# A minibinder on the helix and strand of a heme-binding protein

The surface this binder covers is formed by a helix and a neighboring β-strand of a heme-binding protein from Alphaproteobacteria. Methionine, leucine and valine side chains line it, with charged and polar groups around the rim. The binder is a 71-residue miniprotein. Every structure and every change in binding described here is computed, not measured.

Target sequence: MRRALMFLAILLLPVPANSQSAATHMVEVLDMHLAMRAALRAVEVCNEAGFQAGASVVDRFGVEQVTLRSNMGGAHVAETARRKAWTAASFNLPSSDLGSLAGPGGEASLAAIPGALPLAGGLPIVSATGMLLGAIGVAGGGGGENEAKCAKAGLDAIADQLK

Starting binder: SRVILPITVDPSEDEDGGPVTVDVEVTRRGPNNYRLFFEHNGYTVVRPNVPRRDITLERLQELVRLVRQAS

In silico complex, binder last:
Amino acid sequence: MRRALMFLAILLLPVPANSQSAATHMVEVLDMHLAMRAALRAVEVCNEAGFQAGASVVDRFGVEQVTLRSNMGGAHVAETARRKAWTAASFNLPSSDLGSLAGPGGEASLAAIPGALPLAGGLPIVSATGMLLGAIGVAGGGGGENEAKCAKAGLDAIADQLK
Amino acid sequence: SRVILPITVDPSEDEDGGPVTVDVEVTRRGPNNYRLFFEHNGYTVVRPNVPRRDITLERLQELVRLVRQAS
């Protein structure tokens, strides 16, 4: 009981408001439950279409929050999904749009950015007020267009909780 | 350090069968940074960058329950 009370007290101690001066800003992050729900639903949808997909969710800084895959998914699936998510979060746009910007008539150096993967299948996660919360990426779902649809289904599954 | 935590979840009203126990691997990567790994229901799940405050029975059960209910 004493140890449990100590843990609870440590976890419940408020951060004084004055420690968050004008020199810093609060950043909203997606809860681990919602990140998991979005990734799981995206993979479910792709798997219902006959694939063995994986999905990854990153925060607005591109930091991985969850990666999951069907056990029969290819070895590349988890990392590819993560990079698509990283790309969508980094540029606050679908990962396919980076490919369009980097293609003919565009800025080729965008595709050379370390960590970037300008392939379809990554979508930003945006709150109802327009704040970037992170991104989801899908791989192993039968091509970038289909994988983007799977990612959209994942976002739709949590959309009512992003308000 | 690394530990294996057996996480038990009960079925929801819509599920058949009894309680399920899933071994969740919890790895401490730093003072406020944990990694979760588990397999269940045909899925492999990795969750890095978990803060210490989320390393609770209730929060881990929520994750396992989501995978149990997946199609």

In the starting model, the binder's fourth strand pairs with the target strand: binder Thr44 and Val46 make backbone hydrogen bonds with target Arg69 and Thr67. The binder's helix and tail lie along the target helix, from target Met32 to Glu44. Each mutant is made from, and compared with, the best design so far, called the baseline. Edits always refer to the binder.

## The paired strand and its adjoining loop

If Asn49→Met is introduced, the predicted verdict for binding is a large impairment. In the loop after the fourth strand, Asn49 rests against target Val63 and hydrogen-bonds to the backbone of target Glu64. Methionine lacks the amide, which may matter, but the mutant cannot be placed reliably on the target, so its contacts are unknown. Asn49 stays.

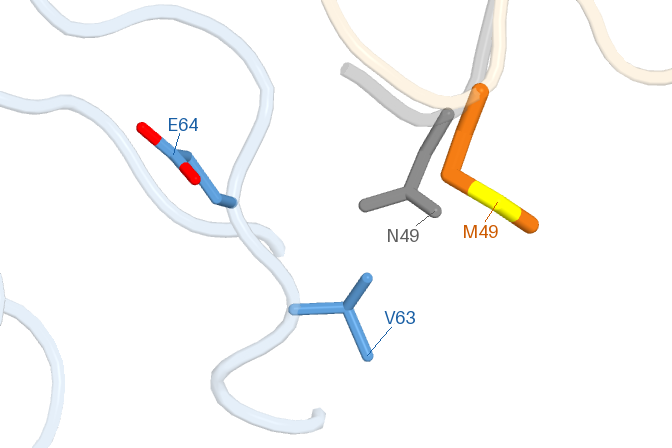
Asn49→Met beside target Val63 and Glu64, with the old side chain gray, the new one orange and target residues blue. In every panel, a dashed line is a polar contact in that particular model; the text follows the consensus of the predictions, so the two can differ.

As a variant of the baseline, Tyr43→Phe + Arg47→Ile is predicted to be a much stronger binder. Both positions lie on the fourth strand. Phe43 keeps tyrosine's contacts with target Leu40 and Val43 and adds target Leu68 and Ser70. Ile47 meets target Val66, giving up arginine's contact with target Met32 and its hydrogen bond to the backbone of target Gln65.

Elsewhere, binder Val50 reaches target Met32, and binder Arg59 gains hydrogen bonds to target His33. A better match to a nonpolar surface is a plausible reason, though this mutant alone cannot divide the credit. Both edits enter the baseline.

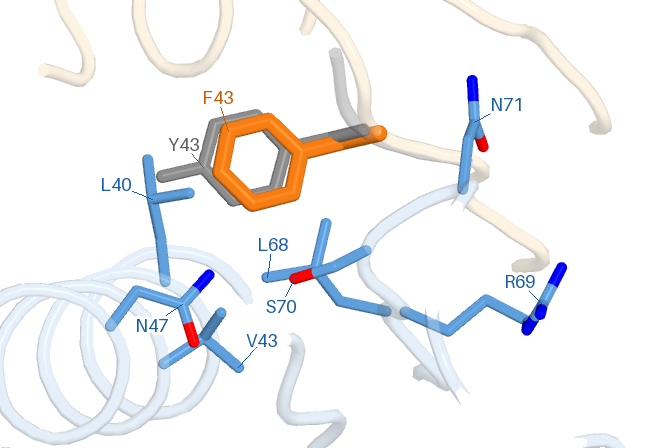
Tyr43→Phe among target Leu40, Val43, Leu68 and Ser70.

## Along the target helix

Consider Phe43→Ser + Leu66→Val. Relative to the baseline, predicted affinity is lowered. Of the ring's partners, serine retains only target Leu68. On the binder helix, Val66 keeps target Met36 and Arg37 and adds target His33, from which binder Arg59 disengages. Losing the ring probably leaves nonpolar surface uncovered, but the helix edit may contribute. Neither is kept.

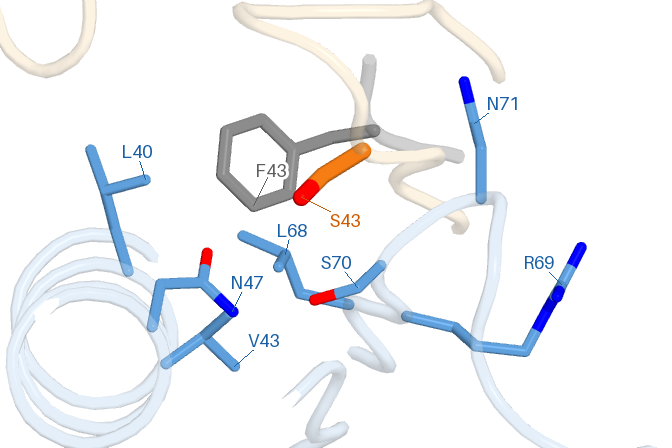
Phe43→Ser with target Leu40, Val43, Leu68 and Ser70.

Once Glu62→Val is made, the binder is expected to hold the target more tightly. Either side chain at this helix position touches target His33, and binder Arg59 actually loses a hydrogen bond to that histidine. The contacts therefore do not explain the gain. Val62 joins the baseline.

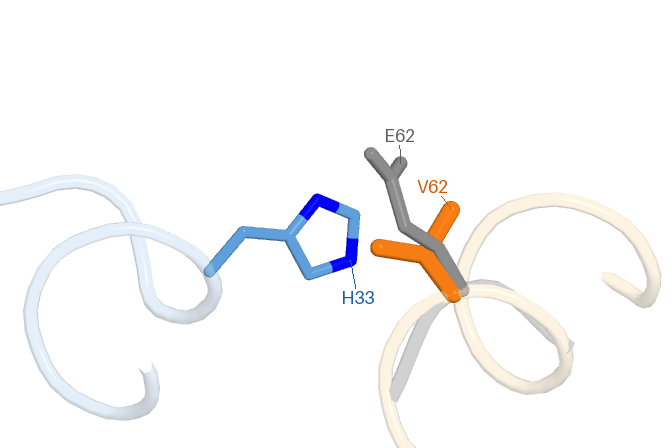
Glu62→Val next to target His33.

If Leu36→Tyr + Gln69→Phe is introduced, computed binding is greatly impaired. On the third strand, Tyr36 presses against target Met32, which leucine only grazes. Helix position 69 has only a glancing contact with target Glu44 before and after. Meanwhile binder Asp54 loses target Met32, and binder Ala70 and Ser71 lose target Glu44. The added bulk may displace these neighbors. The baseline stands.

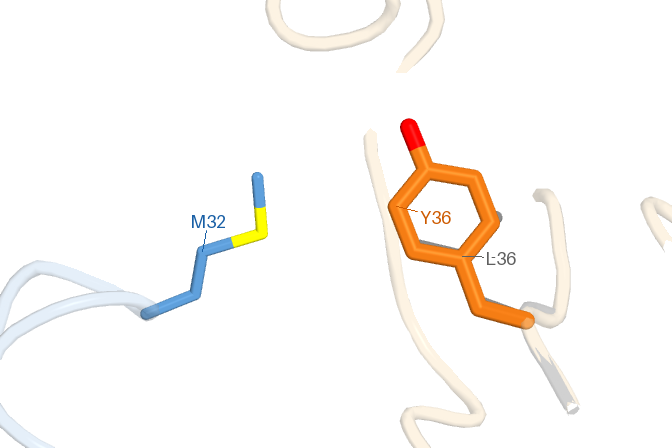
Leu36→Tyr next to target Met32.

As a variant of the baseline, Phe43→Tyr is predicted to be about as effective a binder. Tyrosine covers target Leu40, Val43 and Leu68, missing only target Ser70. The hydroxyl thus seems to matter little, which suggests that the earlier paired gain owes more to Arg47→Ile. Phe43 remains.

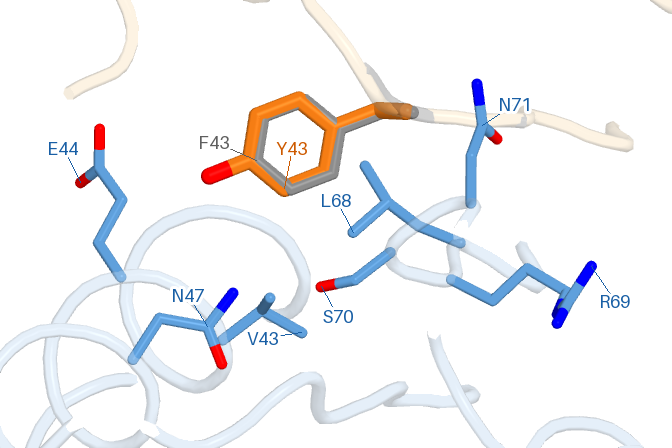
Phe43→Tyr among target Val43, Leu68 and Ser70.

## The loops and the rim

Consider Pro48→Leu + Arg59→Thr. Modelled affinity falls below that of the baseline. In the loop, Leu48 keeps proline's contact with target Glu64 and makes a backbone hydrogen bond with target Gln65. On the helix, Arg59 forms a salt bridge with target Asp31 and lies against target Met32 and His33, whereas the short, neutral threonine loses the bridge and scarcely reaches the others. That loss is a likely cause, although the edits are not separated. Both are dropped.

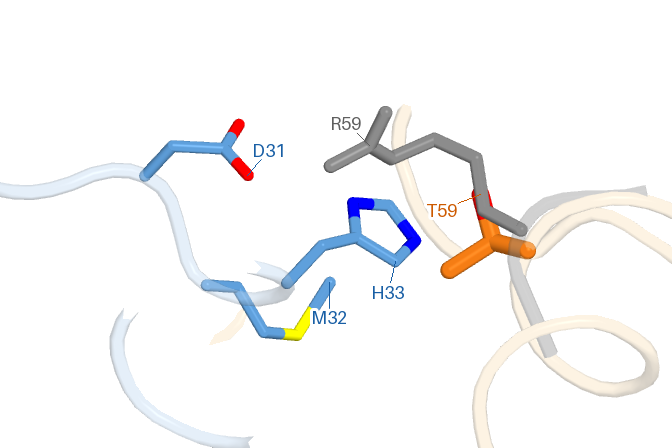
Arg59→Thr with target Asp31, Met32 and His33.

Once Leu36→Ala + Val50→Ala is made, the binder is predicted to bind about as before. Neither alanine keeps a lasting hold on the target, so the light touch of Leu36 and the firmer contact of loop residue Val50 with target Met32 both go. Binder Ile47 now reaches that methionine, perhaps compensating, while some packing elsewhere is lost. These two side chains appear dispensable, but the baseline is unchanged.

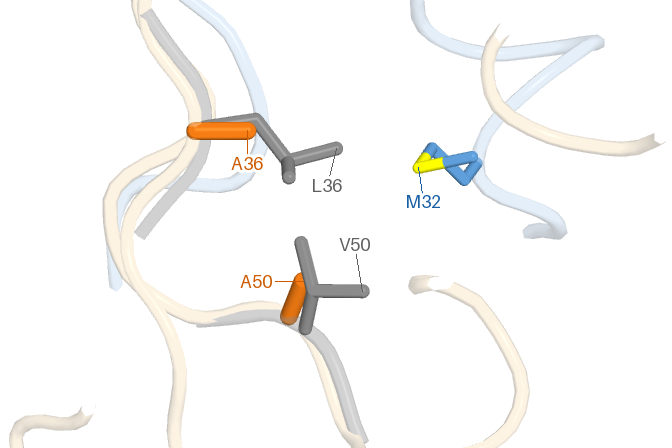
Val50→Ala and Leu36→Ala around target Met32.

If Gly42→Ser is introduced, the predicted verdict is essentially no change. This loop residue bonds to target Asn71 from backbone to backbone, and serine does the same. A main-chain bond can survive a substitution as long as the new side chain fits. Gly42 stays.

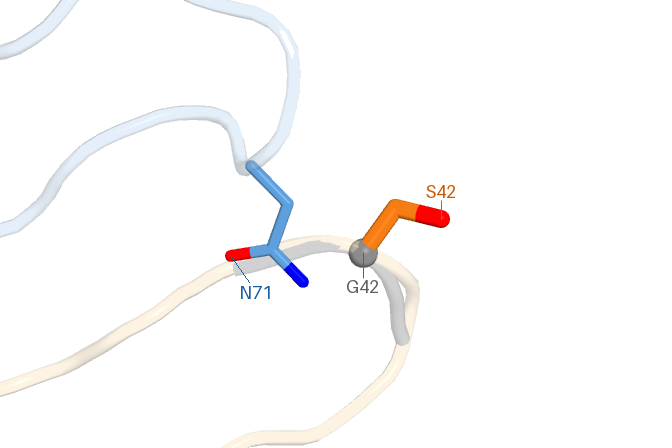
Gly42→Ser beside target Asn71.

As a variant of the baseline, Arg59→Tyr is a much weaker binder in the prediction. Tyrosine still meets target Met32 but loses the salt bridge to target Asp31 and the contacts with target His33. Binder Phe43, Asn49 and Val50 also lose packing, though binder Ile47 and Val67 gain some. A rigid, neutral ring seems a poor substitute for a flexible chain with a charged tip. Arg59 is retained.

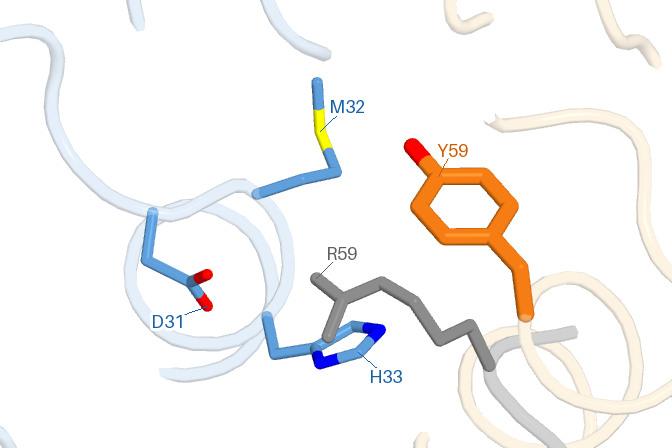
Arg59→Tyr with target Asp31, Met32 and His33.

## The nonpolar center and its borders

Consider Val45→Tyr + Leu63→Ile. Relative to the baseline, computed affinity is sharply lowered. In mid-strand, Tyr45 keeps valine's partners, target Met36 and Leu68, and reaches target Leu40, which binder Phe43 loses. On the helix, Ile63 touches target Met32, His33 and Met36 just as leucine does, but binder Arg59 lets go of target His33. Crowding by the ring or by the β-branched isoleucine could be responsible: new contacts need not mean a better fit. Neither edit is kept.

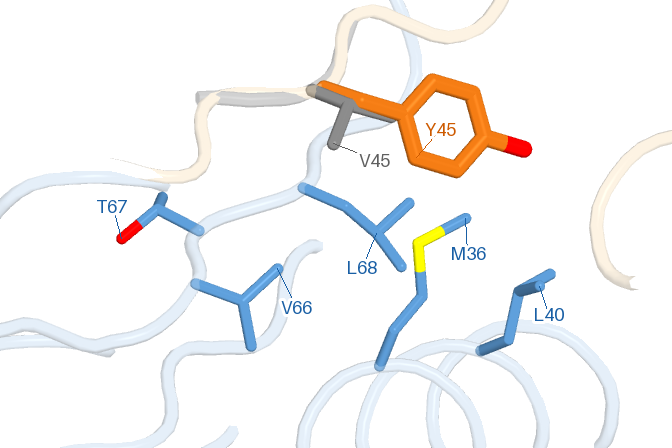
Val45→Tyr among target Met36, Leu40 and Leu68.

Once Leu36→Phe + Val62→Asn is made, the binder is expected to bind more loosely. Phe36 makes fuller contact with target Met32, and Asn62 still touches target His33, so the contacts offer no clear explanation. Asparagine is generally a poor helix former, and a ring at binder position 36 again accompanies a loss. Either could contribute. The baseline holds.

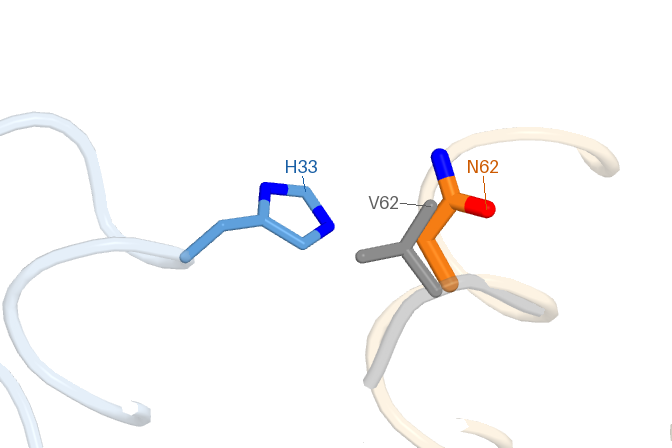
Val62→Asn next to target His33.

If Arg59→Gln is introduced, predicted binding is impaired. This is an informative comparison, because glutamine preserves the packing against target Met32 and His33 and hydrogen-bonds to the histidine. What disappears is the salt bridge with target Asp31, suggesting that the positive charge itself has value. Arginine stays.

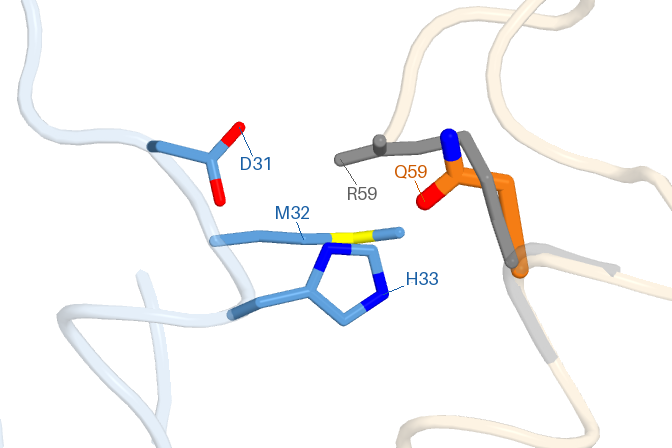
Arg59→Gln with target Asp31, Met32 and His33.

As a variant of the baseline, Phe43→Gln is modelled as a far weaker binder. Like serine, glutamine keeps target Leu68 but loses target Leu40, Val43 and Ser70, and here there is no second edit to share the blame. With tyrosine tolerated, the natural inference is that this patch favors a broad aromatic face over a polar chain. Phe43 remains.

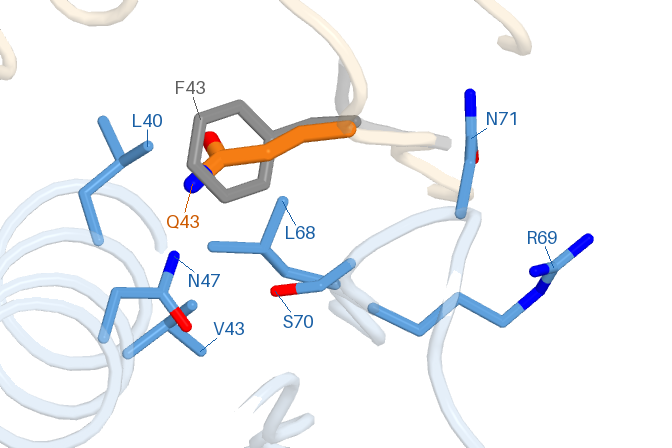
Phe43→Gln among target Leu40, Val43, Leu68 and Ser70.

Consider Asp10→Glu + Ile47→Met. Relative to the baseline, predicted affinity is raised. Isoleucine touches only target Val66, while the longer, flexible methionine also reaches target Met32 and Met36, spanning strand and helix. Binder Val67 gains target Met36 and Leu40, as binder Phe43, Val45 and Val50 give up some packing. Loop position 10 has no persistent target contact in either form, so Met47 is the likelier cause, though it is not tested alone. Both edits enter the baseline.

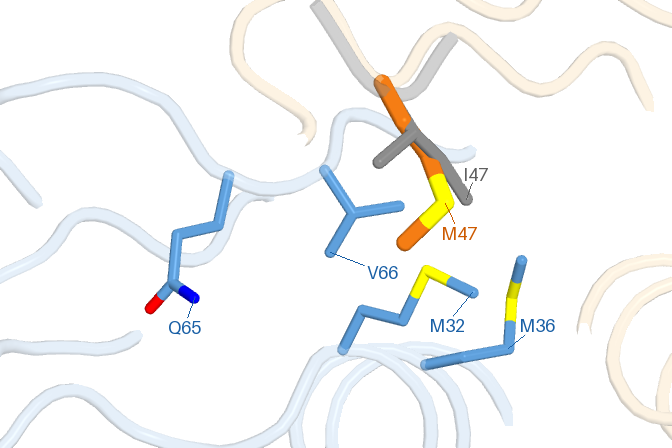
Ile47→Met among target Met32, Met36, Gln65 and Val66.

## The strand ends and the helix flank

Once Met47→Ile + Asn49→Leu is made, the binder is predicted to hold the target more loosely. Ile47 withdraws from target Met32 and Met36, keeping target Val66. Leu49 still touches target Val63 but lacks the hydrogen bond to the backbone of target Glu64. Each edit removes something plausibly useful, and their shares are unknown. Neither is carried forward.

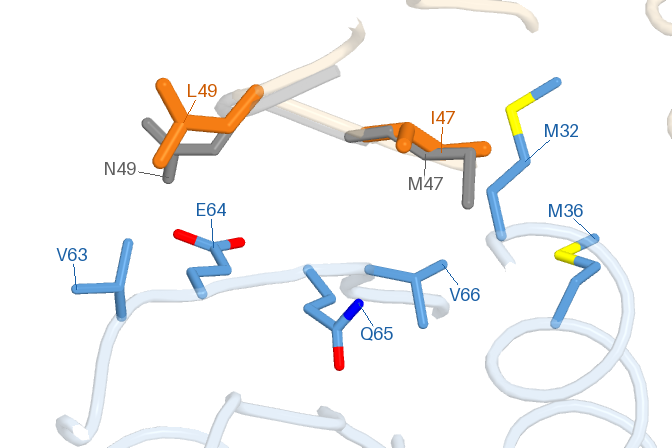
Met47→Ile and Asn49→Leu with target Met32, Met36, Val63, Glu64 and Val66.

If Gly42→Lys + Thr44→Trp is introduced, the computed verdict is a large impairment. In the baseline, both residues hydrogen-bond to target Asn71, and Thr44 also pairs with the backbone of target Arg69. The mutant yields no trustworthy bound arrangement, so the idea that large side chains disrupt this end of the pairing is conjecture. The baseline stands.

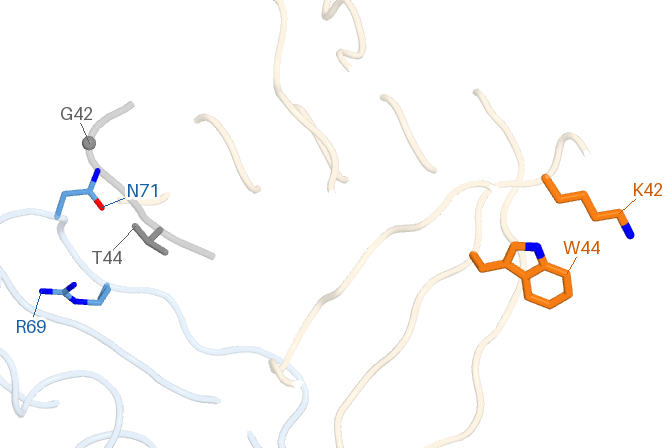
Thr44→Trp and Gly42→Lys, laid onto the baseline's pose, beside target Arg69 and Asn71.

As a variant of the baseline, Val62→Glu is predicted to bind about equally well. Both residues touch target His33, which binder Leu66 now also meets. This reverses an earlier favorable edit at no clear cost, and the contacts do not say why. Valine's advantage may depend on the surrounding sequence, which has since changed. Val62 stays.

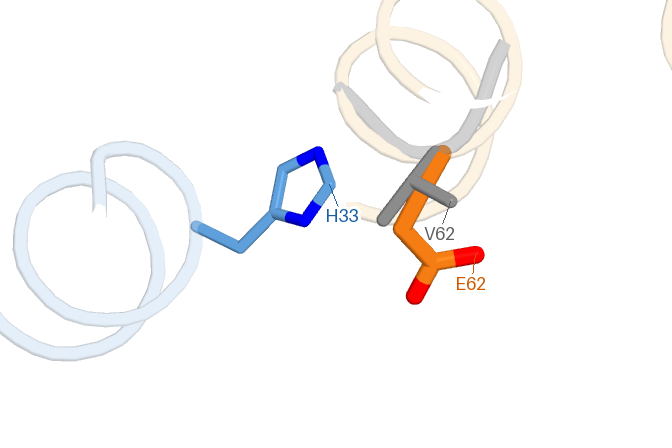
Val62→Glu next to target His33.

## The interface as a whole

The best design carries Asp10→Glu + Tyr43→Phe + Arg47→Met + Glu62→Val. It is predicted to bind far better than the start, and its interface is modelled with confidence.

Final binder: SRVILPITVEPSEDEDGGPVTVDVEVTRRGPNNYRLFFEHNGFTVVMPNVPRRDITLERLQVLVRLVRQAS

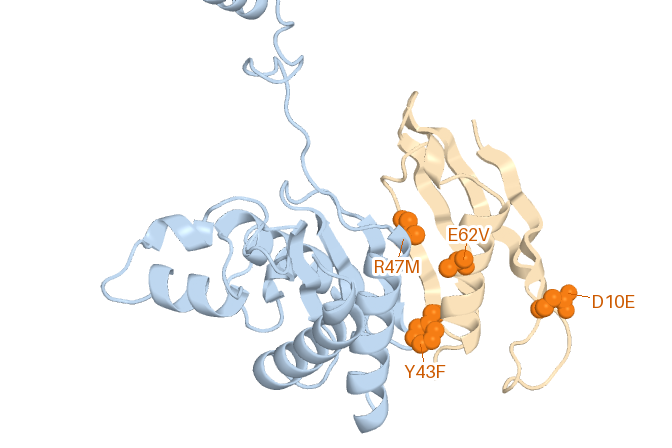
The final complex, with the target pale blue, the binder pale orange and side chains that differ from the start as orange spheres.

The predictions favor a binder strand paired to the target through the backbone at positions 42, 44 and 46, with nonpolar side chains facing the surface between the target's strand and helix. They favor an aromatic ring, Phe or Tyr, at binder position 43 and a long, flexible nonpolar residue such as Met at 47. Binder Val45, Leu63, Leu66 and Val67 complete the cover over target Met36.

At the rim, they favor Arg at binder position 59, opposite target Asp31, and Asn at 49, where it can bond to the target backbone. Binder position 62 accepts Val or Glu in the final setting, position 42 tolerates Ser, and positions 36 and 50 tolerate Ala.

The predictions argue against Ser or Gln at binder position 43, neutral replacements at 59 and nonpolar replacements at 49. Bulky rings at binder positions 36, 44 and 45 also warrant caution, although each is seen only alongside another edit.